# Nanobody mutations at the surface of a Vibrio ankyrin repeat protein

The surface this nanobody covers is a patch of helices and loops on an ankyrin repeat domain-containing protein from the Vibrio harveyi group. It includes a loop presenting proline and leucine side by side, an N-terminal helix carrying lysine and arginine, and a later helix with isoleucine and glutamine. However believable they look, all the structures and binding effects here are computed, not measured.

Target sequence: MACEYSAKDVMAAIRSGDVSEVEKILSGDDKLLHLITPLGSWLHIATEQGQDKIVELLVNLGIDVNIKGGLQV

Starting nanobody: QVQLVESGGGLVQAGGSLRLSCAASGRISSDYLFAWFRQAPGKEREFVAAVLTGGFTNYADSVKGRFTISRDNAKNTVFLQMNSLKPEDTAVYYCAALDLDSLKDDYFDFDYWGQGTQVTVSS

Here is the predicted structure of the unmutated complex.
Amino acid sequence: MACEYSAKDVMAAIRSGDVSEVEKILSGDDKLLHLITPLGSWLHIATEQGQDKIVELLVNLGIDVNIKGGLQV
Amino acid sequence: QVQLVESGGGLVQAGGSLRLSCAASGRISSDYLFAWFRQAPGKEREFVAAVLTGGFTNYADSVKGRFTISRDNAKNTVFLQMNSLKPEDTAVYYCAALDLDSLKDDYFDFDYWGQGTQVTVSS
């Protein structure tokens, strides 16, 4: 399915500041929303980049605001 | 493909500092995610820090505020500045790299690893 998204897609959308693309990718994909990367949660990544609208979106989508950026790889 | 060579390890007293370097060579793009991991004897390898271009960094809680990861894109070199070292930081430190453009799933399995450099912190 060409519409299946991955962590690569989320990272690219956050890096470009594309709020609508982040919403499109993560709405209805709870597993991807809560993924922890080596750079931390999506909330950590957006926060470090000063992406205030993406931070707000992630919180509204239900991301856990207490998750630290620790990825076990 | 990509080769990683760590240097800068050694013996240092508690409270001291070391700077690790990881020289990356081969086919390197700006979208490589670099990380440091460490492994102490009898323990599982653990994440230390990661860096991507564009100011993206992350740190394990145990090193945050003491360690700084950075990257010199012109030299394809990654650094780990380690300050306020503790005996608990004693480990072999490994540099690792992952090409984000080649990532096809949600597992961040690092493709390339250095041979490691020993850091020993005496009390």

Numbering runs sequentially along each chain, without an antibody scheme. At the start, nanobody Leu33, Phe47, Ala50, Phe108 and Phe110 gather around target Pro38. Each candidate is built on and compared with the reference, meaning the best design so far.

## CDR2 and the helix bearing target Gln49

Gly55Ser, in CDR2, ranks lower than the starting design. The glycine only grazes target Gln49, and serine finds no lasting partner. Neighbouring Gly54 loses its backbone hydrogen bond to that glutamine, so this turn may depend on glycine's conformational freedom.

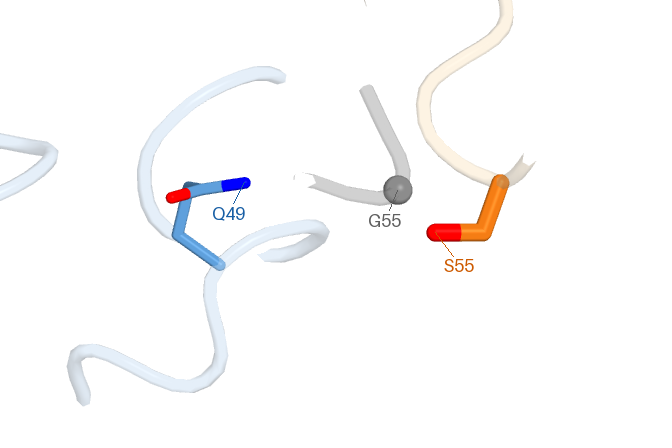
Gly55Ser is shown with the old residue in gray, the new side chain in orange and target Gln49 in blue. In every panel, a dashed line is a polar contact in that particular model; the description keeps to bonds found in a majority of the models.

Phe56Trp is a far poorer predicted binder. Phenylalanine lies against target Arg15, Leu39, Ile45 and Gln49, whereas tryptophan keeps only Arg15 and Gln49. Hydrogen bonds to target Gln49 and Lys8 disappear too. The larger ring apparently cannot settle against the hydrophobic part of this patch.

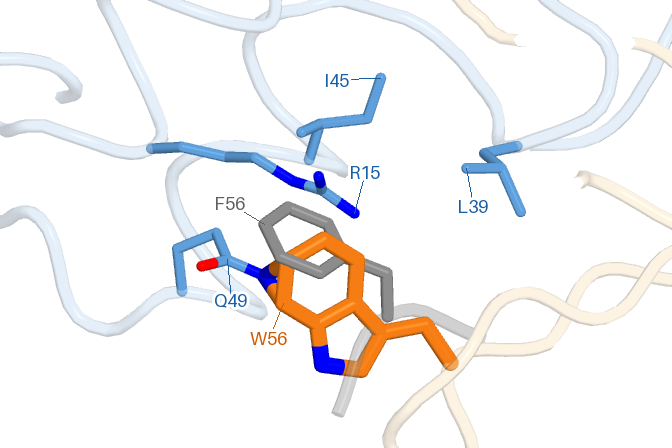
Phe56Trp is shown with target Arg15, Leu39, Ile45 and Gln49.

## The target's N-terminal helix and its surroundings

Asp31Lys + Leu103Tyr comes out far behind in the prediction. In the reference, CDR1 Asp31 forms a salt bridge with target Arg15, and CDR3 Leu103 brushes target Ala7 and Lys8. The candidate cannot be placed reliably. Repulsion between lysine and this basic helix is plausible, but its effect cannot be separated from that of the bulky tyrosine.

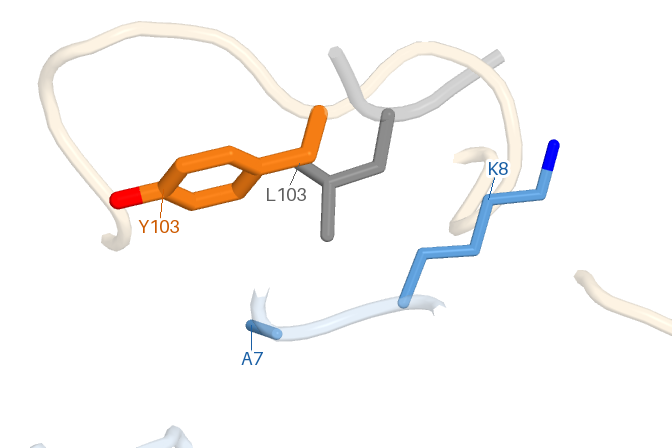
Leu103Tyr is overlaid on the earlier pose beside target Ala7 and Lys8.

With Asp106Trp, in CDR3, the nanobody is predicted to bind much worse. The aspartate hydrogen-bonds to the backbone of target Ala7 and rests against target Leu35. No dependable pose emerges with tryptophan, which may simply be too large here.

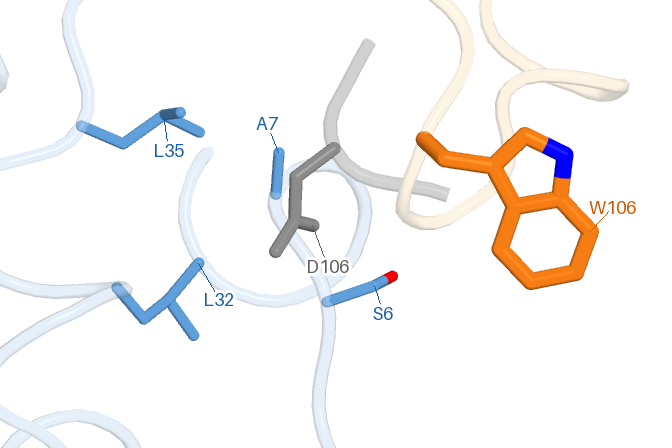
Asp106Trp is overlaid on the earlier pose with target Ser6, Ala7, Leu32 and Leu35.

Thr57Val + Asp106Pro ranks higher and becomes the reference. CDR2 residue 57 gives up a backbone hydrogen bond to target His44, and residue 106 loses its bond to target Ala7. The valine and proline merely skim target Leu39 and Leu35, respectively. Elsewhere, nanobody Asp31 switches its salt bridge from target Arg15 to Lys8, and nanobody Leu52 gains contact with target Met11. Proline restricts the backbone and might help shape CDR3, although neither mutation is tested alone.

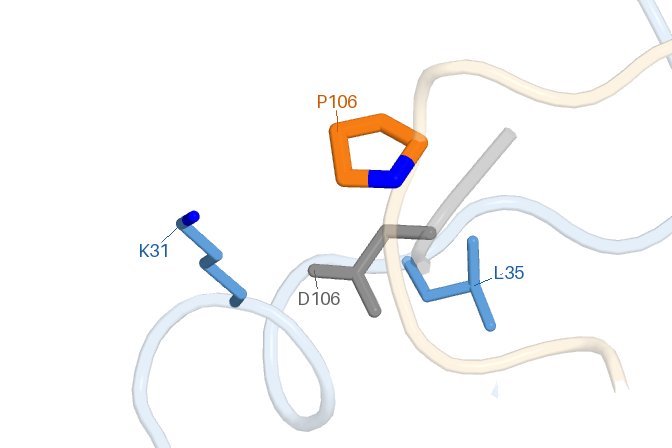
Asp106Pro appears with target Lys31 and Leu35, with the old binder superimposed on the new pose.

Asp101Tyr makes a poorer predicted binder than this new reference. CDR3 Asp101 hydrogen-bonds to target Ser6 and lies against Lys8, while tyrosine just leans on Ser6. The backbone hydrogen bond between nanobody Leu100 and target Lys8 also goes, suggesting that the ring disturbs how the loop sits.

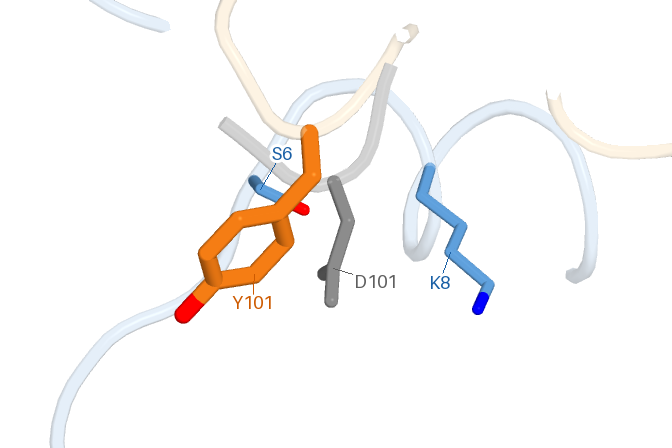
Asp101Tyr is drawn beside target Ser6 and Lys8.

Phe56Leu ranks about level, so phenylalanine stays. Leucine retains target Arg15 and Gln49 but no longer reaches Met11, Leu39 or Ile45. The contacts do not explain why that loss costs so little.

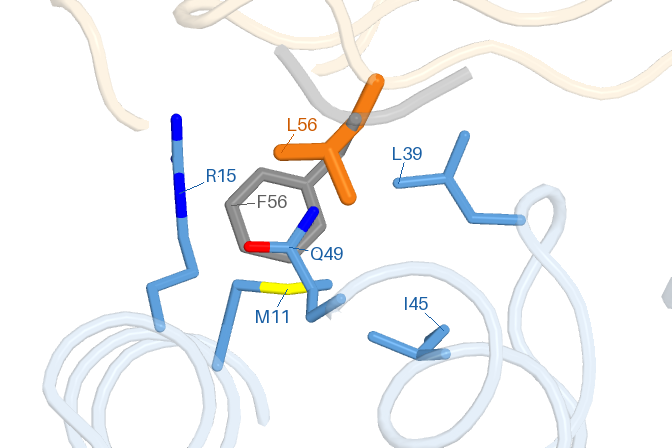
Phe56Leu is shown among target Met11, Arg15, Leu39, Ile45 and Gln49.

The CDR3 pair Leu103Val + Asp105Gly comes out ahead in the prediction, and both mutations are carried forward. Valine preserves the backbone hydrogen bond with target Ala7 and the packing against Ala7 and Leu35, letting go of Thr37. Glycine drops the aspartate's contact with target Lys31, and nanobody Leu100 now reaches target Ala7. Smaller residues may let the loop fit more comfortably, but the gain belongs to the pair.

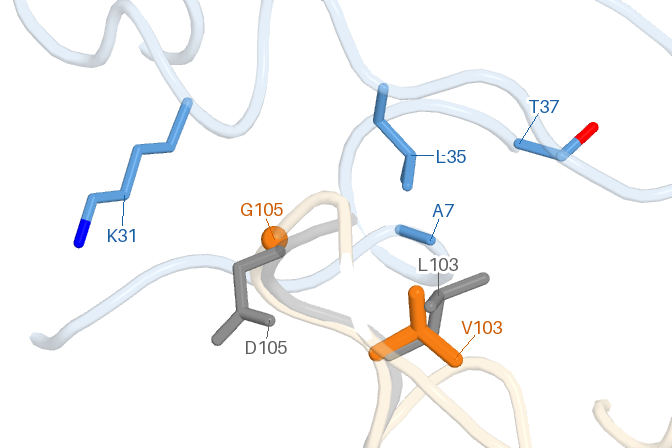
Leu103Val + Asp105Gly appears with target Ala7, Lys31, Leu35 and Thr37.

## Around target Pro38 and Leu39

Asp31Tyr + Asn58Leu is predicted to bind far worse. Tyrosine still touches target Lys8 but cannot form the salt bridge. In CDR2, leucine cannot reproduce Asn58's hydrogen bond to the backbone of target Pro38. The nanobody shifts, and its Leu33, Phe47 and Ala50 all leave that proline. One or both polar interactions probably help hold the interface in register.

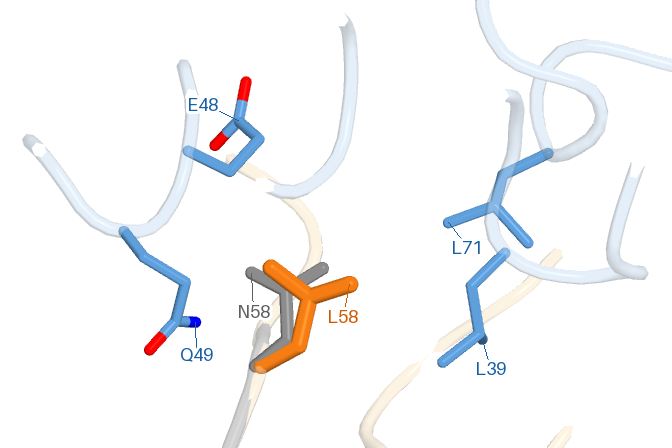
Asn58Leu is shown with target Leu39, Glu48, Gln49 and Leu71, with the old binder superimposed on the new pose.

Leu33Phe + Val103Glu ranks far lower. CDR1 Leu33 normally sits against target Pro38 and Leu39, and CDR3 Val103 against target Ala7 and Leu35, but the candidate has no trustworthy placement. Crowding at the first site or a charge against the nonpolar second site could be responsible.

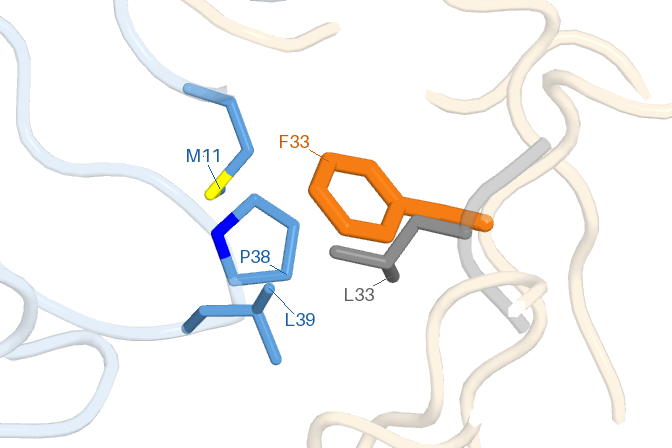
Leu33Phe is drawn with target Met11, Pro38 and Leu39.

Val51Leu + Phe56Gly gives a much poorer predicted binder. CDR2 residue 51 has little contact with the target in either form. Glycine, however, removes a ring that spans target Met11, Arg15, Leu39, Ile45 and Gln49. The pose moves, pulling nanobody Leu33, Phe47 and Ala50 off target Pro38. Since leucine is tolerated at 56, some hydrophobic bulk may be what matters there, though Val51Leu could contribute.

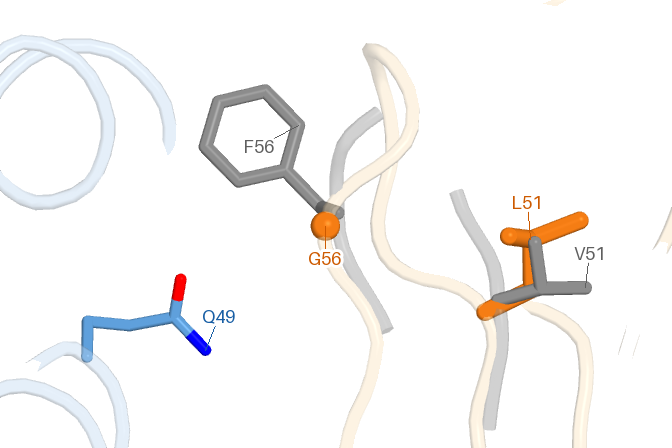
Val51Leu + Phe56Gly appears with target Gln49, with the old binder overlaid on the new pose.

Leu33Phe + Leu52Phe falls far behind in the prediction. Both rings keep the leucines' partners, and Phe33 even adds target Thr37. Yet nanobody Phe47 loses target Pro38, and CDR3 loses hydrogen bonds to target Ser6 and Lys8. The added bulk may prop other parts of the interface apart.

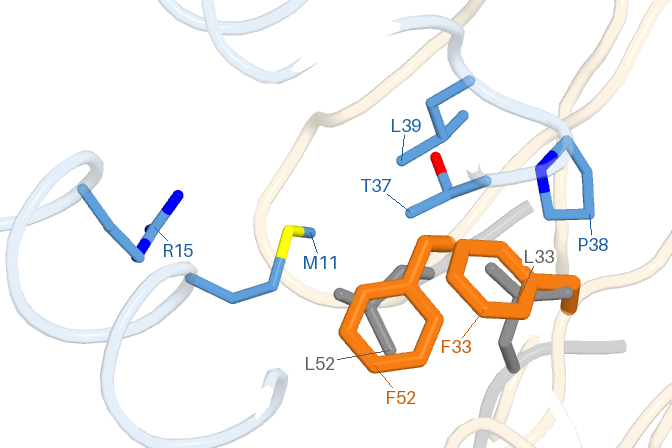
Leu33Phe + Leu52Phe is shown with target Met11, Arg15, Thr37, Pro38 and Leu39.

Asp31Glu + Phe108Val is predicted to bind worse. Glutamate stays against target Lys8 but loses the salt bridge, a reminder that matching charge does not guarantee matching geometry. In CDR3, valine keeps target Pro38 without reaching Leu35 as the ring does. Either change could account for the decline.

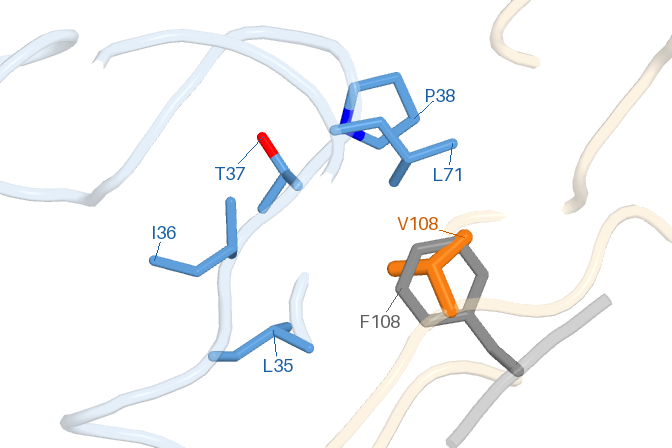
Phe108Val is drawn with target Leu35, Ile36, Thr37, Pro38 and Leu71.

The candidate with Asn58Ser + Val103Leu ranks much lower. Serine loses the hydrogen bond to target Pro38 and the packing against Leu39, and nanobody Phe47 and Ala50 come away from the proline. Leu103 hardly reaches target Ala7 and makes no backbone bond with it. Leucine does make that bond in an earlier reference, which casts suspicion on the shorter serine without isolating it.

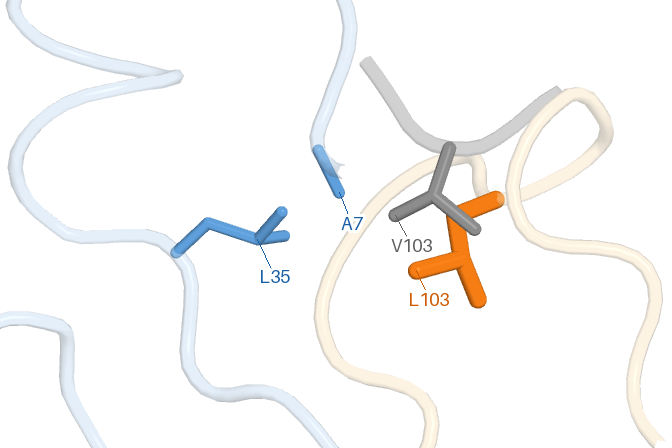
Val103Leu is shown beside target Ala7 and Leu35.

Leu98Gln, in CDR3, is a better predicted binder and takes over as the reference. Leucine touches target Pro38, whereas glutamine has no persistent target contact. Nanobody Pro106 gains target Lys31, nanobody Phe108 trades target Leu35 for Thr37, and nanobody Phe56 loses target Arg15. The benefit may come indirectly from CDR3 resettling, as the contacts offer no direct explanation.

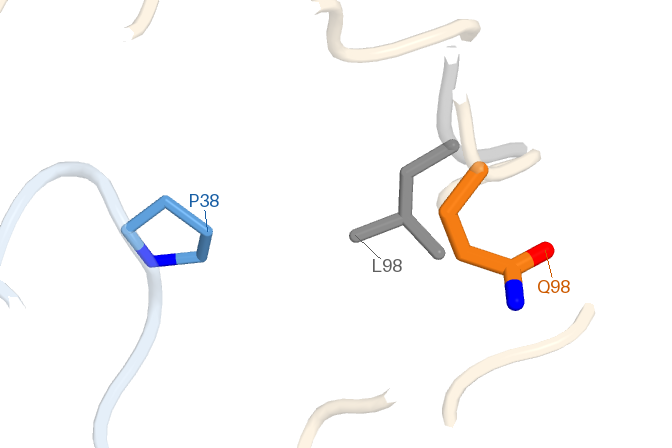
Leu98Gln is shown with target Pro38.

Val57Ile + Phe108Asn comes out a long way behind in the prediction. Isoleucine stays at the fringe, much like valine, while asparagine loses the ring's packing against target Thr37 and Pro38. The pose shifts, and nanobody Leu100 loses its backbone bond with target Lys8. Loss of hydrophobic cover on the proline seems the likelier cause, though the mutations come together.

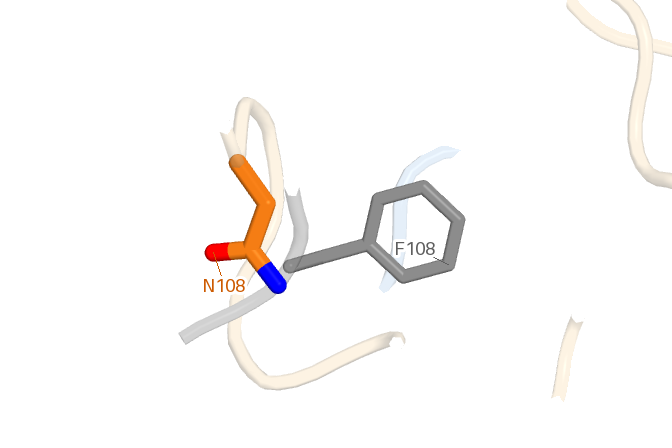
Phe108Asn is shown with the old binder overlaid on the new pose and no target residue near enough to draw.

## The polar rim near the target's N-terminus

Lys104Thr leaves predicted binding essentially unchanged and is not adopted. CDR3 Lys104 lies along target Glu4, Tyr5 and Ser6 and forms a salt bridge with Glu4. Threonine keeps contact with Glu4 and Ser6 without the bridge. That ion pair seems to contribute little, as is common when water competes for the charges.

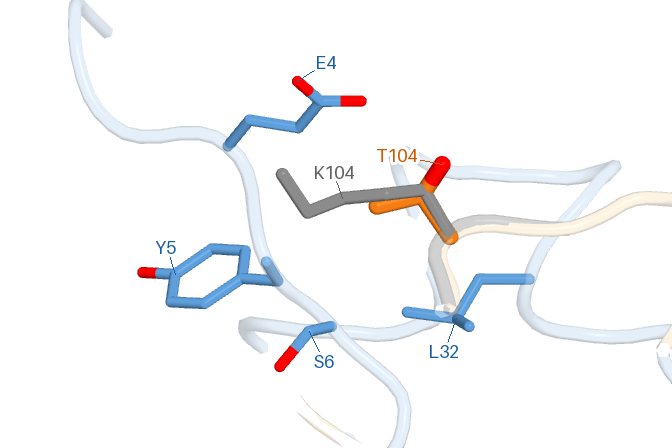
Lys104Thr appears with target Glu4, Tyr5, Ser6 and Leu32.

Thr53Asp + Asp101Ile ranks about the same, and the reference stands. CDR2 residue 53 bonds to target Arg15 through its backbone, so the interaction survives the swap. Isoleucine at 101 keeps target Lys8 and loses the hydrogen bond to Ser6, but it also removes a negative charge near target Asp9. Those effects may cancel.

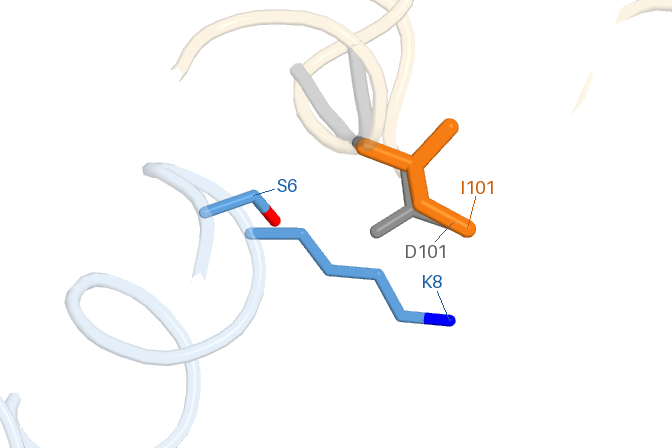
Asp101Ile is drawn beside target Ser6 and Lys8.

## The interface as a whole

The best design carries Thr57Val + Leu98Gln + Leu103Val + Asp105Gly + Asp106Pro. It is predicted to bind far better than the starting nanobody, and its interface is modelled with confidence.

Final sequence: QVQLVESGGGLVQAGGSLRLSCAASGRISSDYLFAWFRQAPGKEREFVAAVLTGGFVNYADSVKGRFTISRDNAKNTVFLQMNSLKPEDTAVYYCAAQDLDSVKGPYFDFDYWGQGTQVTVSS

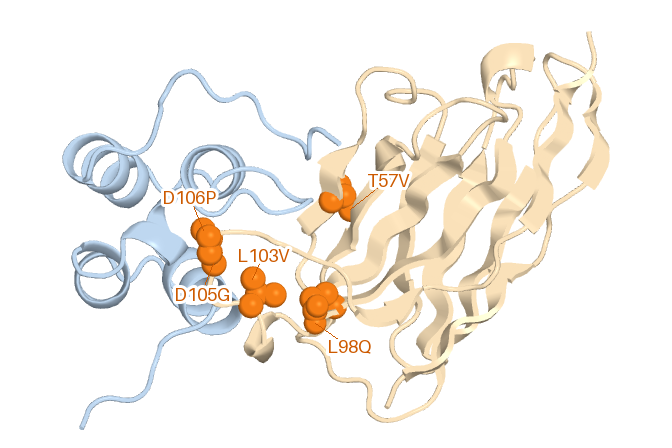
The final complex has the target in pale blue and the nanobody in pale orange, with side chains that differ from the start as orange spheres.

The predictions favor a close-fitting hydrophobic cradle for target Pro38 and Leu39, made of nanobody Leu33, Phe47, Ala50, Leu52, Phe108 and Phe110, with Asn58 bonding to the proline's backbone. Nanobody position 56 suits phenylalanine or leucine. Along the target's N-terminal helix, the favored arrangement pairs nanobody Asp31 with Lys8 and bonds the backbones of nanobody Leu100 and Val103 to target Lys8 and Ala7.

In CDR3, the predictions prefer glutamine to leucine at 98, along with Val103 and Gly105 as a pair, and Pro106 together with Val57 in CDR2. Nanobody positions 53 and 104 look more tolerant, and 101 accepts isoleucine, at least alongside Asp53.

The single nanobody mutations to avoid are serine at 55, tryptophan at 56 or 106, and tyrosine at 101. On the less direct evidence of paired mutations, the predictions also discourage enlarging Leu33 and Leu52, replacing Asp31 or Asn58, putting a charge at 103, stripping the side chain from 56, and shrinking Phe108.